Single and paired replacements in a two-helix minibinder against a bacterial DUF86 domain-containing protein

The target is a DUF86 domain-containing protein from Bacteria, and the chain shown may be one domain of a longer protein. The binder is a 72-residue minibinder. All structures and binding effects described here are computed; plausible as they may be, none has been measured.

Target sequence: MNLKNDRIYLEHILDEIYRIEDFLQGWTENEFLTSDVTADHYAVVRGLEIIGEAASKVSQAYRNDHPELPWRDMIDMRNKVIHEYLSVEYSVVWKTATEDLPLLKRQIESVLKA

Starting design: QHPYAVFPKEILIDLLPRVYDLIEDLREELEELEANADDEDDAEEAEKTAEYIEDFTELRASLANYIIEISQ

Predicted starting complex, target first:
Amino acid sequence: MNLKNDRIYLEHILDEIYRIEDFLQGWTENEFLTSDVTADHYAVVRGLEIIGEAASKVSQAYRNDHPELPWRDMIDMRNKVIHEYLSVEYSVVWKTATEDLPLLKRQIESVLKA
Amino acid sequence: QHPYAVFPKEILIDLLPRVYDLIEDLREELEELEANADDEDDAEEAEKTAEYIEDFTELRASLANYIIEISQ
Repeated sequence: MNLKNDRIYLEHILDEIYRIEDFLQGWTENEFLTSDVTADHYAVVRGLEIIGEAASKVSQAYRNDHPELPWRDMIDMRNKVIHEYLSVEYSVVWKTATEDLPLLKRQIESVLKA
Repeated sequence: QHPYAVFPKEILIDLLPRVYDLIEDLREELEELEANADDEDDAEEAEKTAEYIEDFTELRASLANYIIEISQ
């Protein structure tokens, strides 16, 4: 009788990673760091926040069954990027989105395939 | 002059209630971690979580005050 599905949260995380990748397609790091359009930075921060929030809603039982996923890092992602956005530290937002998400994507895809 | 002056007011207003919700989520997480405090990894994470709660509580107050200031 569980109306929540832990795999659905993982699917939402994966969908959000795809959305961030699509949004950033064609961007360079320099363009992102020097942009005056803070709404673009915020769009990425919102996506990273959604990922962290979705990860925090996955049941502990499911997390215990999948220790190969970086649960603490995903949840911390939300905390970290909000702080960095308000500090105007867009390099951390950029690196999280372009360096951490590709690895996370592969890890989640692997879990969902099994 | 104020560090938040670079942000559109709409973004700050959108962010304020989410920082509040984040603090509530962190408090629930801290309670769970402290219930398992004899685990070294959970104890370390509890300290980190408590630091985030403190930082975000201060940040929420700063953000709320700034929004009030620029709305006058």

The starting design lays two helices and a short N-terminal loop across a mostly helical surface of the target. In the loop, binder Tyr4 and Phe7 meet the target around Tyr85, Leu86 and Val88. Helix 1 follows with Ile11 against target Ala39, Tyr42 and Tyr85, Leu15 against Leu86, and Arg18 beside Arg46 and Glu49. Further along, Leu22 touches target Arg78, while Asp25 and Glu29 form salt bridges with Arg78 and Arg72. Helix 2 returns with Glu45 and Lys48 near target Arg72 and Asp76, then Tyr52, Phe56 and Leu59 over Asn79, Ile82, His83 and Leu86. Each mutant below is compared with the current lead, which at first is this design.

1. The Glu51→Lys + Leu63→Ile change is predicted to help, and the double mutant becomes the current lead. Both residues sit on helix 2 of the binder, and neither has a lasting target contact beforehand. Lys51 still has none, whereas Ile63 now rests against target Leu86. Nearby, binder Leu15 gains Tyr85, Tyr52 gains His83, and Asp55 hydrogen-bonds to His83, while Tyr4 lets go of Leu86. The added apolar contact at position 63 may contribute, but the two replacements are not separated.

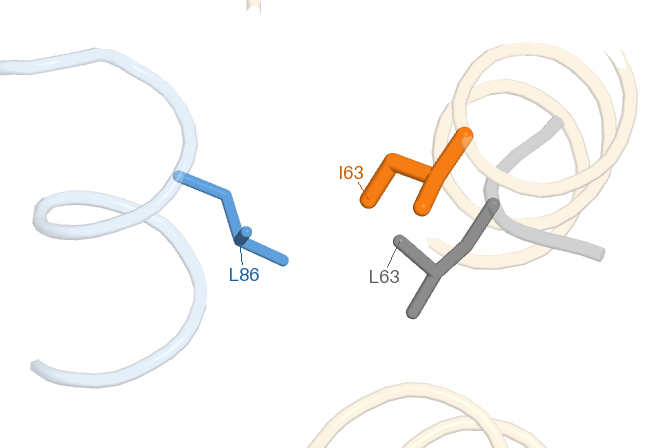
Close-up of Leu63→Ile, with the old side chain in gray, the new one in orange and the target's Leu86 in blue. Only one of the repeated predictions is pictured each time, with dashes for its possible hydrogen bonds; the description keeps to bonds found in a majority of the models.

2. Binding-wise, the Leu59→His mutant is modelled as improved, and it is carried forward as the current lead. Position 59 lies on helix 2 of the binder, facing target Leu86. The leucine touches Leu86 before the replacement, and the histidine touches the same residue after it. The listed contacts therefore do not explain the gain; they show only that a polar aromatic ring is tolerated here.

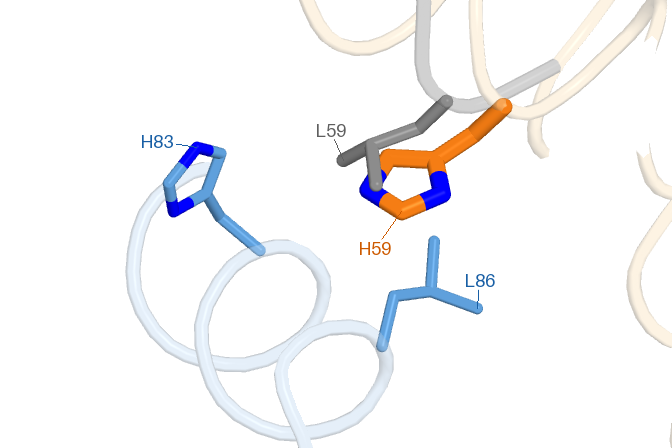
Close-up of Leu59→His, with target residues His83 and Leu86.

3. As long as Leu22→Pro + Leu26→Asn is included, the binder is expected to underperform the current lead, which is kept. Both positions are in the middle of helix 1. Pro22 retains the contact with target Arg78 made by Leu22, and Asn26 gains a hydrogen bond to target Asn79, where Leu26 makes only a marginal contact. The loss is thus not visible in the contacts. One likely reason is that proline fits poorly inside a helix, though the pair leaves the share of each replacement open.

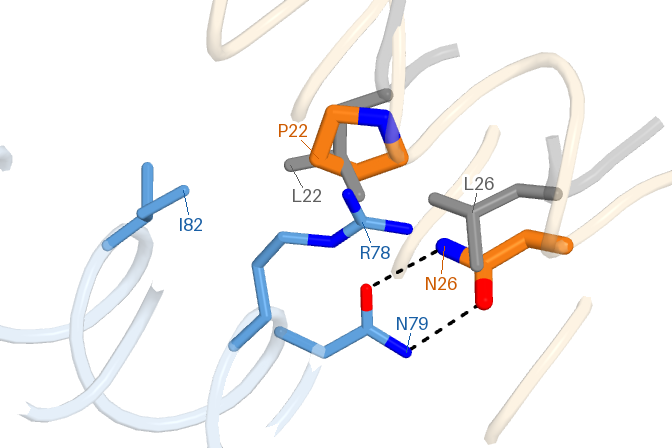
Close-up of Leu22→Pro and Leu26→Asn, with target residues Arg78, Asn79 and Ile82.

4. With Ile11→Glu + Tyr52→Glu in place, predicted binding to the target is much weaker than for the current lead, which is kept. In the lead, binder Ile11 on helix 1 nestles against target Ala39, Tyr42 and Tyr85, and Tyr52 on helix 2 covers target Asn79 and His83. Glu11 keeps Tyr42 and hydrogen-bonds to Tyr85 but loses Ala39; Glu52 has little more than a passing contact with Asn79. Placing charge where apolar and aromatic surface was buried probably costs more than the new hydrogen bond returns. Which glutamate does more harm cannot be told.

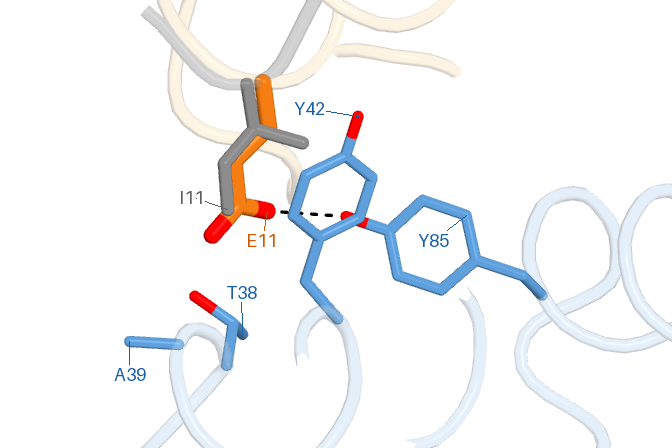
Close-up of Ile11→Glu, with target residues Thr38, Ala39, Tyr42 and Tyr85.

5. The His2→Asn + Glu45→Arg change is predicted to help, and this double mutant becomes the current lead. Residue 2, in the N-terminal loop, has no lasting target contact before or after. Residue 45, on helix 2, sits between two opposite charges on the target. Glu45 pairs with Arg72 but lies near the like-charged Asp76; Arg45 reverses this, forming a salt bridge with Asp76 while lying along Arg72. One charge pair is traded for another, so charge alone does not account for the gain. The backbone of binder Val6 also gains a hydrogen bond to target Thr38, and the two replacements remain unseparated.

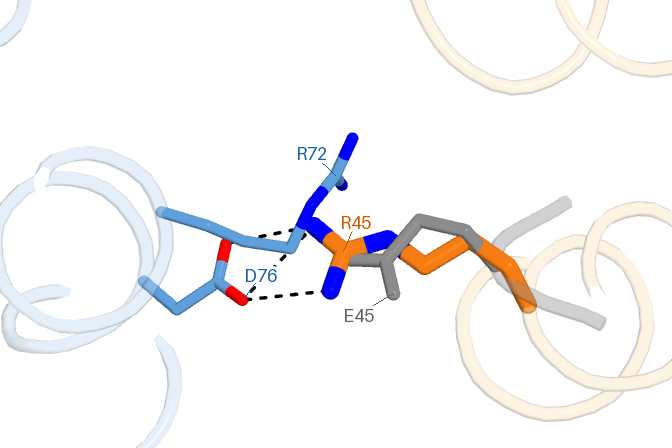
Close-up of Glu45→Arg, with target residues Arg72 and Asp76.

6. Binding-wise, the Phe7→Trp + Phe56→Thr mutant is modelled as severely impaired, and the current lead stays. Trp7, in the loop, keeps the contacts of Phe7 with target Tyr85, Leu86 and Val88, and adds Thr38 and a hydrogen bond to Tyr85. On helix 2, Phe56 spans target Asn79, Ile82, His83 and Leu86, whereas Thr56 only grazes His83. Threonine is probably too small to fill the space of the phenyl ring, although a contribution from the tryptophan cannot be excluded.

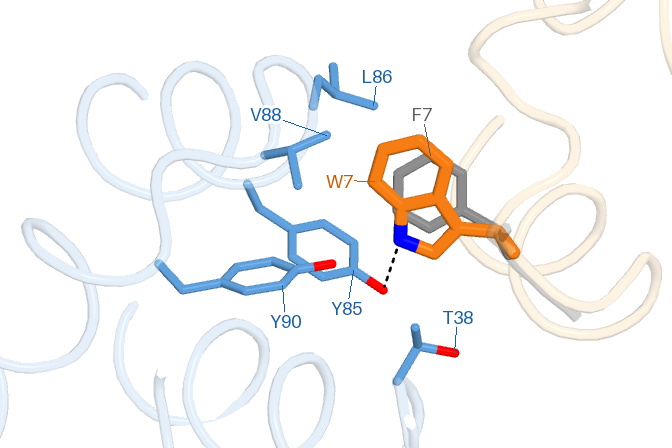
Close-up of Phe7→Trp, with target residues Thr38, Tyr85, Leu86, Val88 and Tyr90.

7. As long as Leu15→Met + Asp55→His is included, the binder is expected to fall far behind the current lead, which is retained. Leu15, on helix 1, touches target Tyr42, Ile82, Tyr85 and Leu86; Met15 keeps all but Leu86. On helix 2, His55 preserves both the hydrogen bond and the side-chain contact that Asp55 makes with target His83. The Val6 backbone hydrogen bond to Thr38 and the Phe56 contact with Leu86 also disappear. These modest losses do not clearly explain so large a drop, and neither replacement can be singled out.

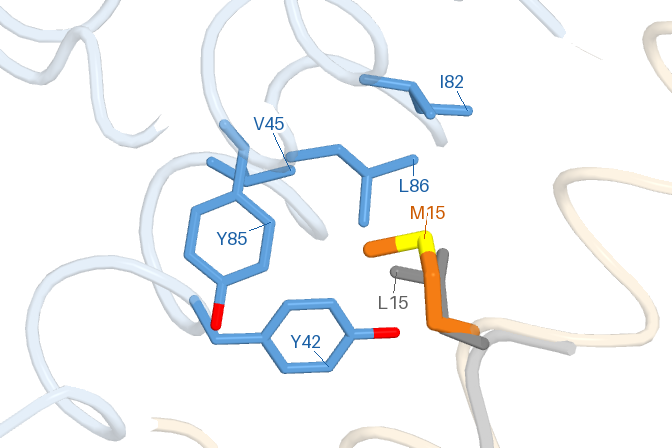
Close-up of Leu15→Met, with target residues Tyr42, Val45, Ile82, Tyr85 and Leu86.

8. With Arg27→Lys in place, predicted binding to the target is about the same as for the current lead, which is kept. Position 27 is on helix 1, and neither side chain makes a lasting contact with the target. The replacement also preserves the positive charge, so a neutral result is unsurprising.

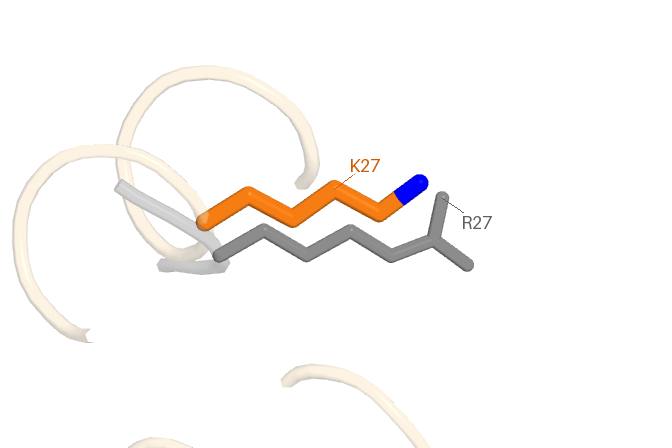
Close-up of Arg27→Lys, where no target residue is near enough to be drawn.

9. The Asn65→Asp change is predicted to do essentially nothing, and the current lead stands. Residue 65, near the end of helix 2, has no lasting target contact in either form. Elsewhere in the model, Glu29 of the binder gains a salt bridge with target Arg72 while Arg45 loses its own with Asp76. One salt bridge for another may leave the balance unchanged.

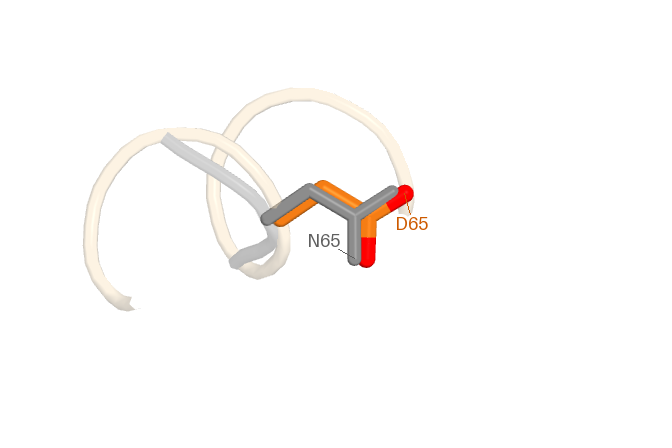
Close-up of Asn65→Asp, where no target residue is near enough to be drawn.

10. Binding-wise, the Leu15→Ala + Arg18→Lys mutant is modelled as impaired, and the current lead is kept. Both positions are on helix 1. Ala15 retains only a faint contact with target Tyr42, where Leu15 also reaches Ile82, Tyr85 and Leu86. Lys18 keeps the salt bridge with target Glu49 but gives up the hydrogen bond to Tyr42 and the broader contact with Arg46 and Glu49. Alanine's small side chain likely leaves apolar target surface uncovered; this pair alone does not divide the loss between the two positions.

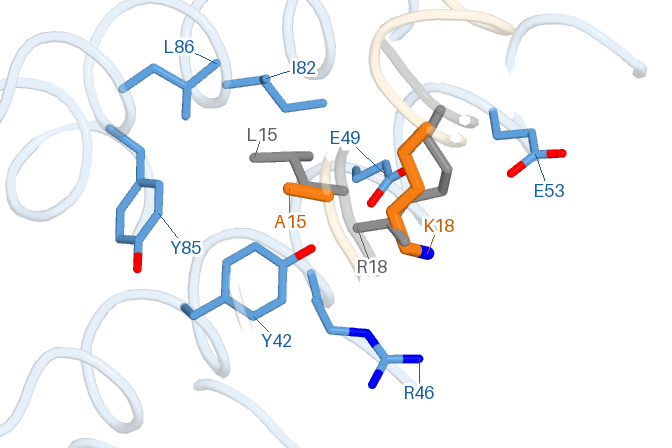
Close-up of Arg18→Lys and Leu15→Ala, with target residues Tyr42, Arg46, Glu49, Glu53, Ile82, Tyr85 and Leu86.

11. As long as Arg18→Lys is included, the binder is expected to track the current lead closely, so the lead is unchanged. This is the lysine of the previous mutant, now alone. It again loses the hydrogen bond to target Tyr42 and keeps the salt bridge with Glu49, which suggests that the retained positive charge matters more than the rest. By comparison, most of the previous mutant's predicted loss appears to come from Leu15→Ala. Phe56 also loses target Leu86 here, at no apparent cost.

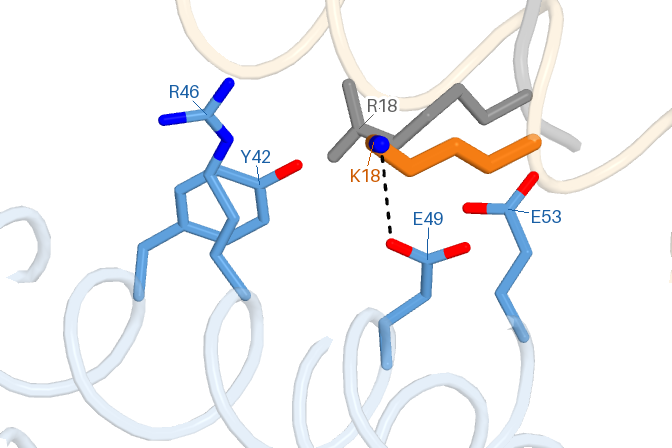
Close-up of Arg18→Lys, with target residues Tyr42, Arg46, Glu49 and Glu53.

12. With Asp25→Pro + Leu26→Glu in place, predicted binding to the target is much weaker than for the current lead, which is kept. In the lead, binder Asp25 on helix 1 forms a salt bridge with target Arg78, and its neighbor Leu26 lightly brushes Asn79. The mutant is not placed reliably on the target, so its new contacts cannot be read. A proline within the helix probably disturbs it, but the lost aspartate and the added glutamate are not tested apart.

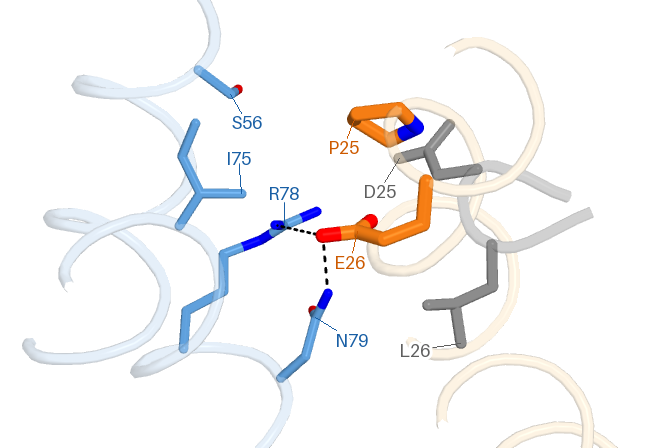
Close-up of Leu26→Glu and Asp25→Pro, with target residues Ser56, Ile75, Arg78 and Asn79.

13. The Arg18→Tyr + Asp55→Leu change is predicted to hurt badly, and the current lead stays. Tyr18, on helix 1, touches target Glu49 and Ile82 but has neither the salt bridge with Glu49 nor the hydrogen bond to Tyr42. Leu55, on helix 2, still touches target His83 but cannot hydrogen-bond to it as Asp55 does. Both replacements remove a charged group that has a polar partner on the target, a plausible cause of the loss, with the shares unknown.

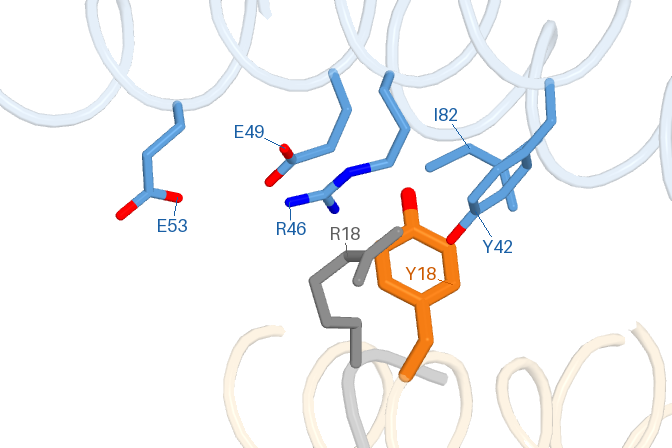
Close-up of Arg18→Tyr, with target residues Tyr42, Arg46, Glu49, Glu53 and Ile82.

14. Binding-wise, the Tyr52→Glu + Phe56→Tyr mutant is modelled as severely impaired, and the current lead is retained. Both residues are on helix 2. Glu52 hydrogen-bonds to target Asn79 but loses His83. Tyr56 hydrogen-bonds through its side chain to Asn79 and to the backbone of Asn79 and His83, yet gives up the apolar contacts of Phe56 with Ile82 and Leu86. The added polar contacts apparently do not repay the lost apolar and aromatic ones, whichever position weighs more.

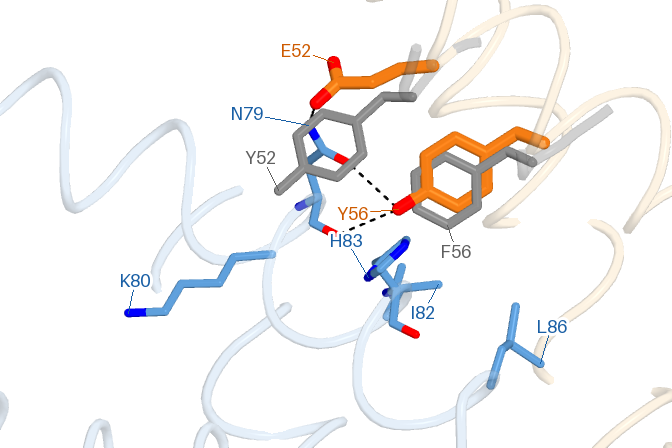
Close-up of Phe56→Tyr and Tyr52→Glu, with target residues Asn79, Lys80, Ile82, His83 and Leu86.

15. As long as Arg18→Lys + Phe56→Ile is included, the binder is expected to fall far short of the current lead, which is kept. Lys18 now lacks even the salt bridge with target Glu49. Ile56 touches only His83, where Phe56 also covers Asn79, Ile82 and Leu86. Since Arg18→Lys alone is predicted to be neutral, the isoleucine probably carries most of the loss, being smaller than phenylalanine and without its aromatic ring.

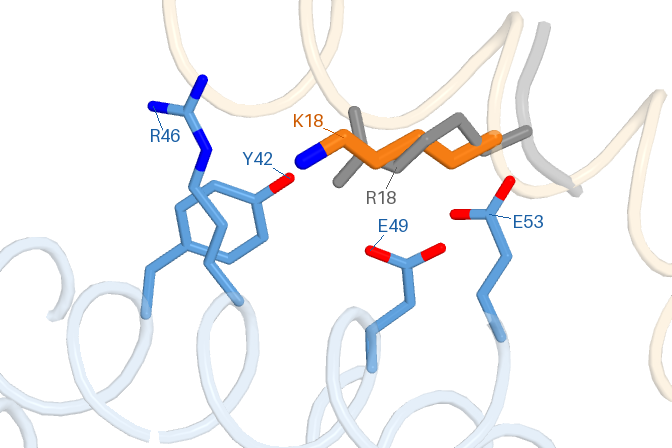
Close-up of Arg18→Lys, with target residues Tyr42, Arg46, Glu49 and Glu53.

16. With Arg18→Ala + Glu29→Val in place, predicted binding to the target is much weaker than for the current lead, which is kept. Both positions are on helix 1. In the lead, Arg18 bonds with target Tyr42 and Glu49, while Glu29 only skims Arg72. The model gives no trustworthy placement for the mutant, so no new contacts can be described. Losing the positive charge opposite Glu49 is a likely factor, but the valine may also matter.

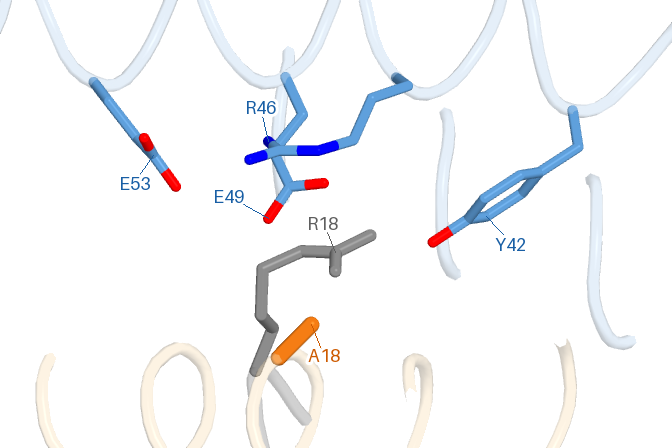
Close-up of Arg18→Ala, with the mutant laid onto the earlier design's pose and target residues Tyr42, Arg46, Glu49 and Glu53 shown.

17. The Phe7→Tyr + Arg18→Lys change is predicted to make no real difference, and the current lead stands. In the loop, Tyr7 keeps target Tyr85 and Leu86 and loses Val88, but its side chain gains hydrogen bonds to the backbone of Tyr85 and Leu86. Lys18 again holds the salt bridge with Glu49. The new polar contacts of Tyr7 may offset the apolar one it loses.

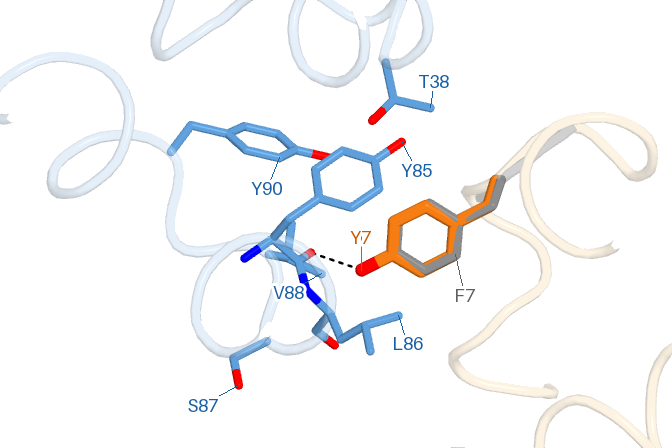
Close-up of Phe7→Tyr, with target residues Thr38, Tyr85, Leu86, Ser87, Val88 and Tyr90.

18. Binding-wise, the Phe56→Ile + His59→Val mutant is modelled as severely impaired, and the current lead is kept. Both residues are on helix 2, where Phe56 covers target Asn79, Ile82, His83 and Leu86, and His59 meets Leu86. No dependable pose emerges, so the new side chains cannot be assigned contacts. Loss of the aromatic ring at position 56 is a reasonable suspect, with the part played by Val59 unresolved.

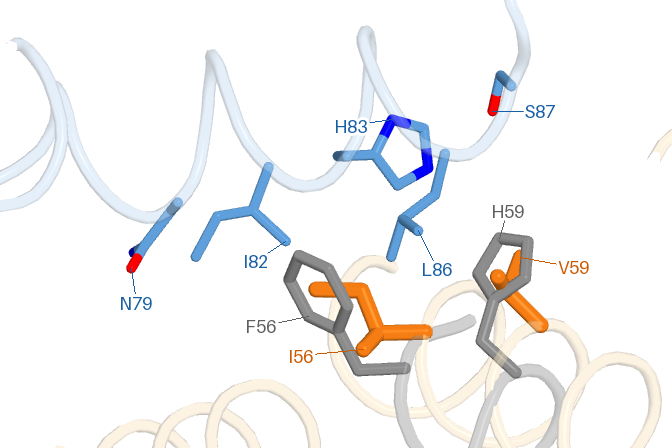
Close-up of Phe56→Ile and His59→Val, with target residues Asn79, Ile82, His83, Leu86 and Ser87.

The best design overall is therefore the lead established by His2→Asn + Glu45→Arg, which also carries Glu51→Lys, Leu63→Ile and Leu59→His. It is predicted to bind far better than the starting design, with a confidently modelled interface.

Final design: QNPYAVFPKEILIDLLPRVYDLIEDLREELEELEANADDEDDAERAEKTAKYIEDFTEHRASIANYIIEISQ

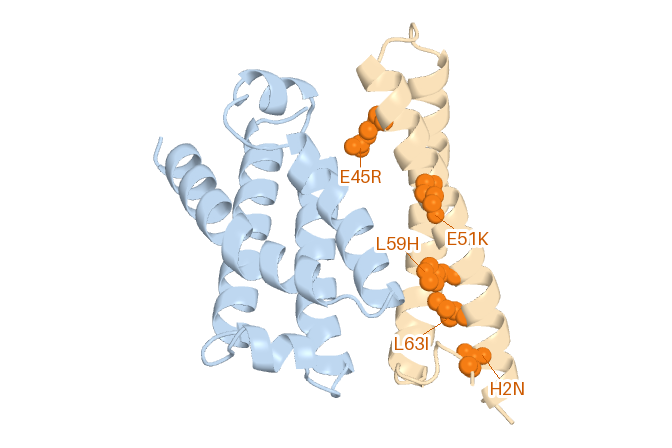
The whole final complex, with the target in pale blue, the binder in pale orange and the side chains that differ from the start as orange spheres.

What this target wants from a binder, as far as the predictions go, is an apolar and aromatic core framed by well-placed charges. Position 56 is the most consistent: threonine, tyrosine and isoleucine all accompany large predicted losses, so phenylalanine is favored over target Ile82, His83 and Leu86, although each was tested with a partner. Position 15 favors a full-sized leucine; alanine appears too small, and the case against methionine is less certain. Apolar Ile11 and aromatic Tyr52 are also favored, since glutamate at either position appears only in much weaker pairs. Position 7 accepts phenylalanine or tyrosine, while tryptophan remains unresolved.

Around this core, position 18 favors a positive charge facing target Glu49. Lysine serves about as well as arginine, whereas tyrosine and alanine occur only in poor pairs. Arg45 near Asp76, His59 and Ile63 against Leu86 all belong to the best design, but only His59 was tested alone. Asp55 suits target His83, though its replacements were never isolated. The predictions advise against proline within helix 1, against glutamate in place of the buried apolar or aromatic side chains, and against counting new hydrogen bonds as payment for lost apolar contact. Positions 27 and 65, which do not touch the target, appear indifferent to the conservative replacements tried.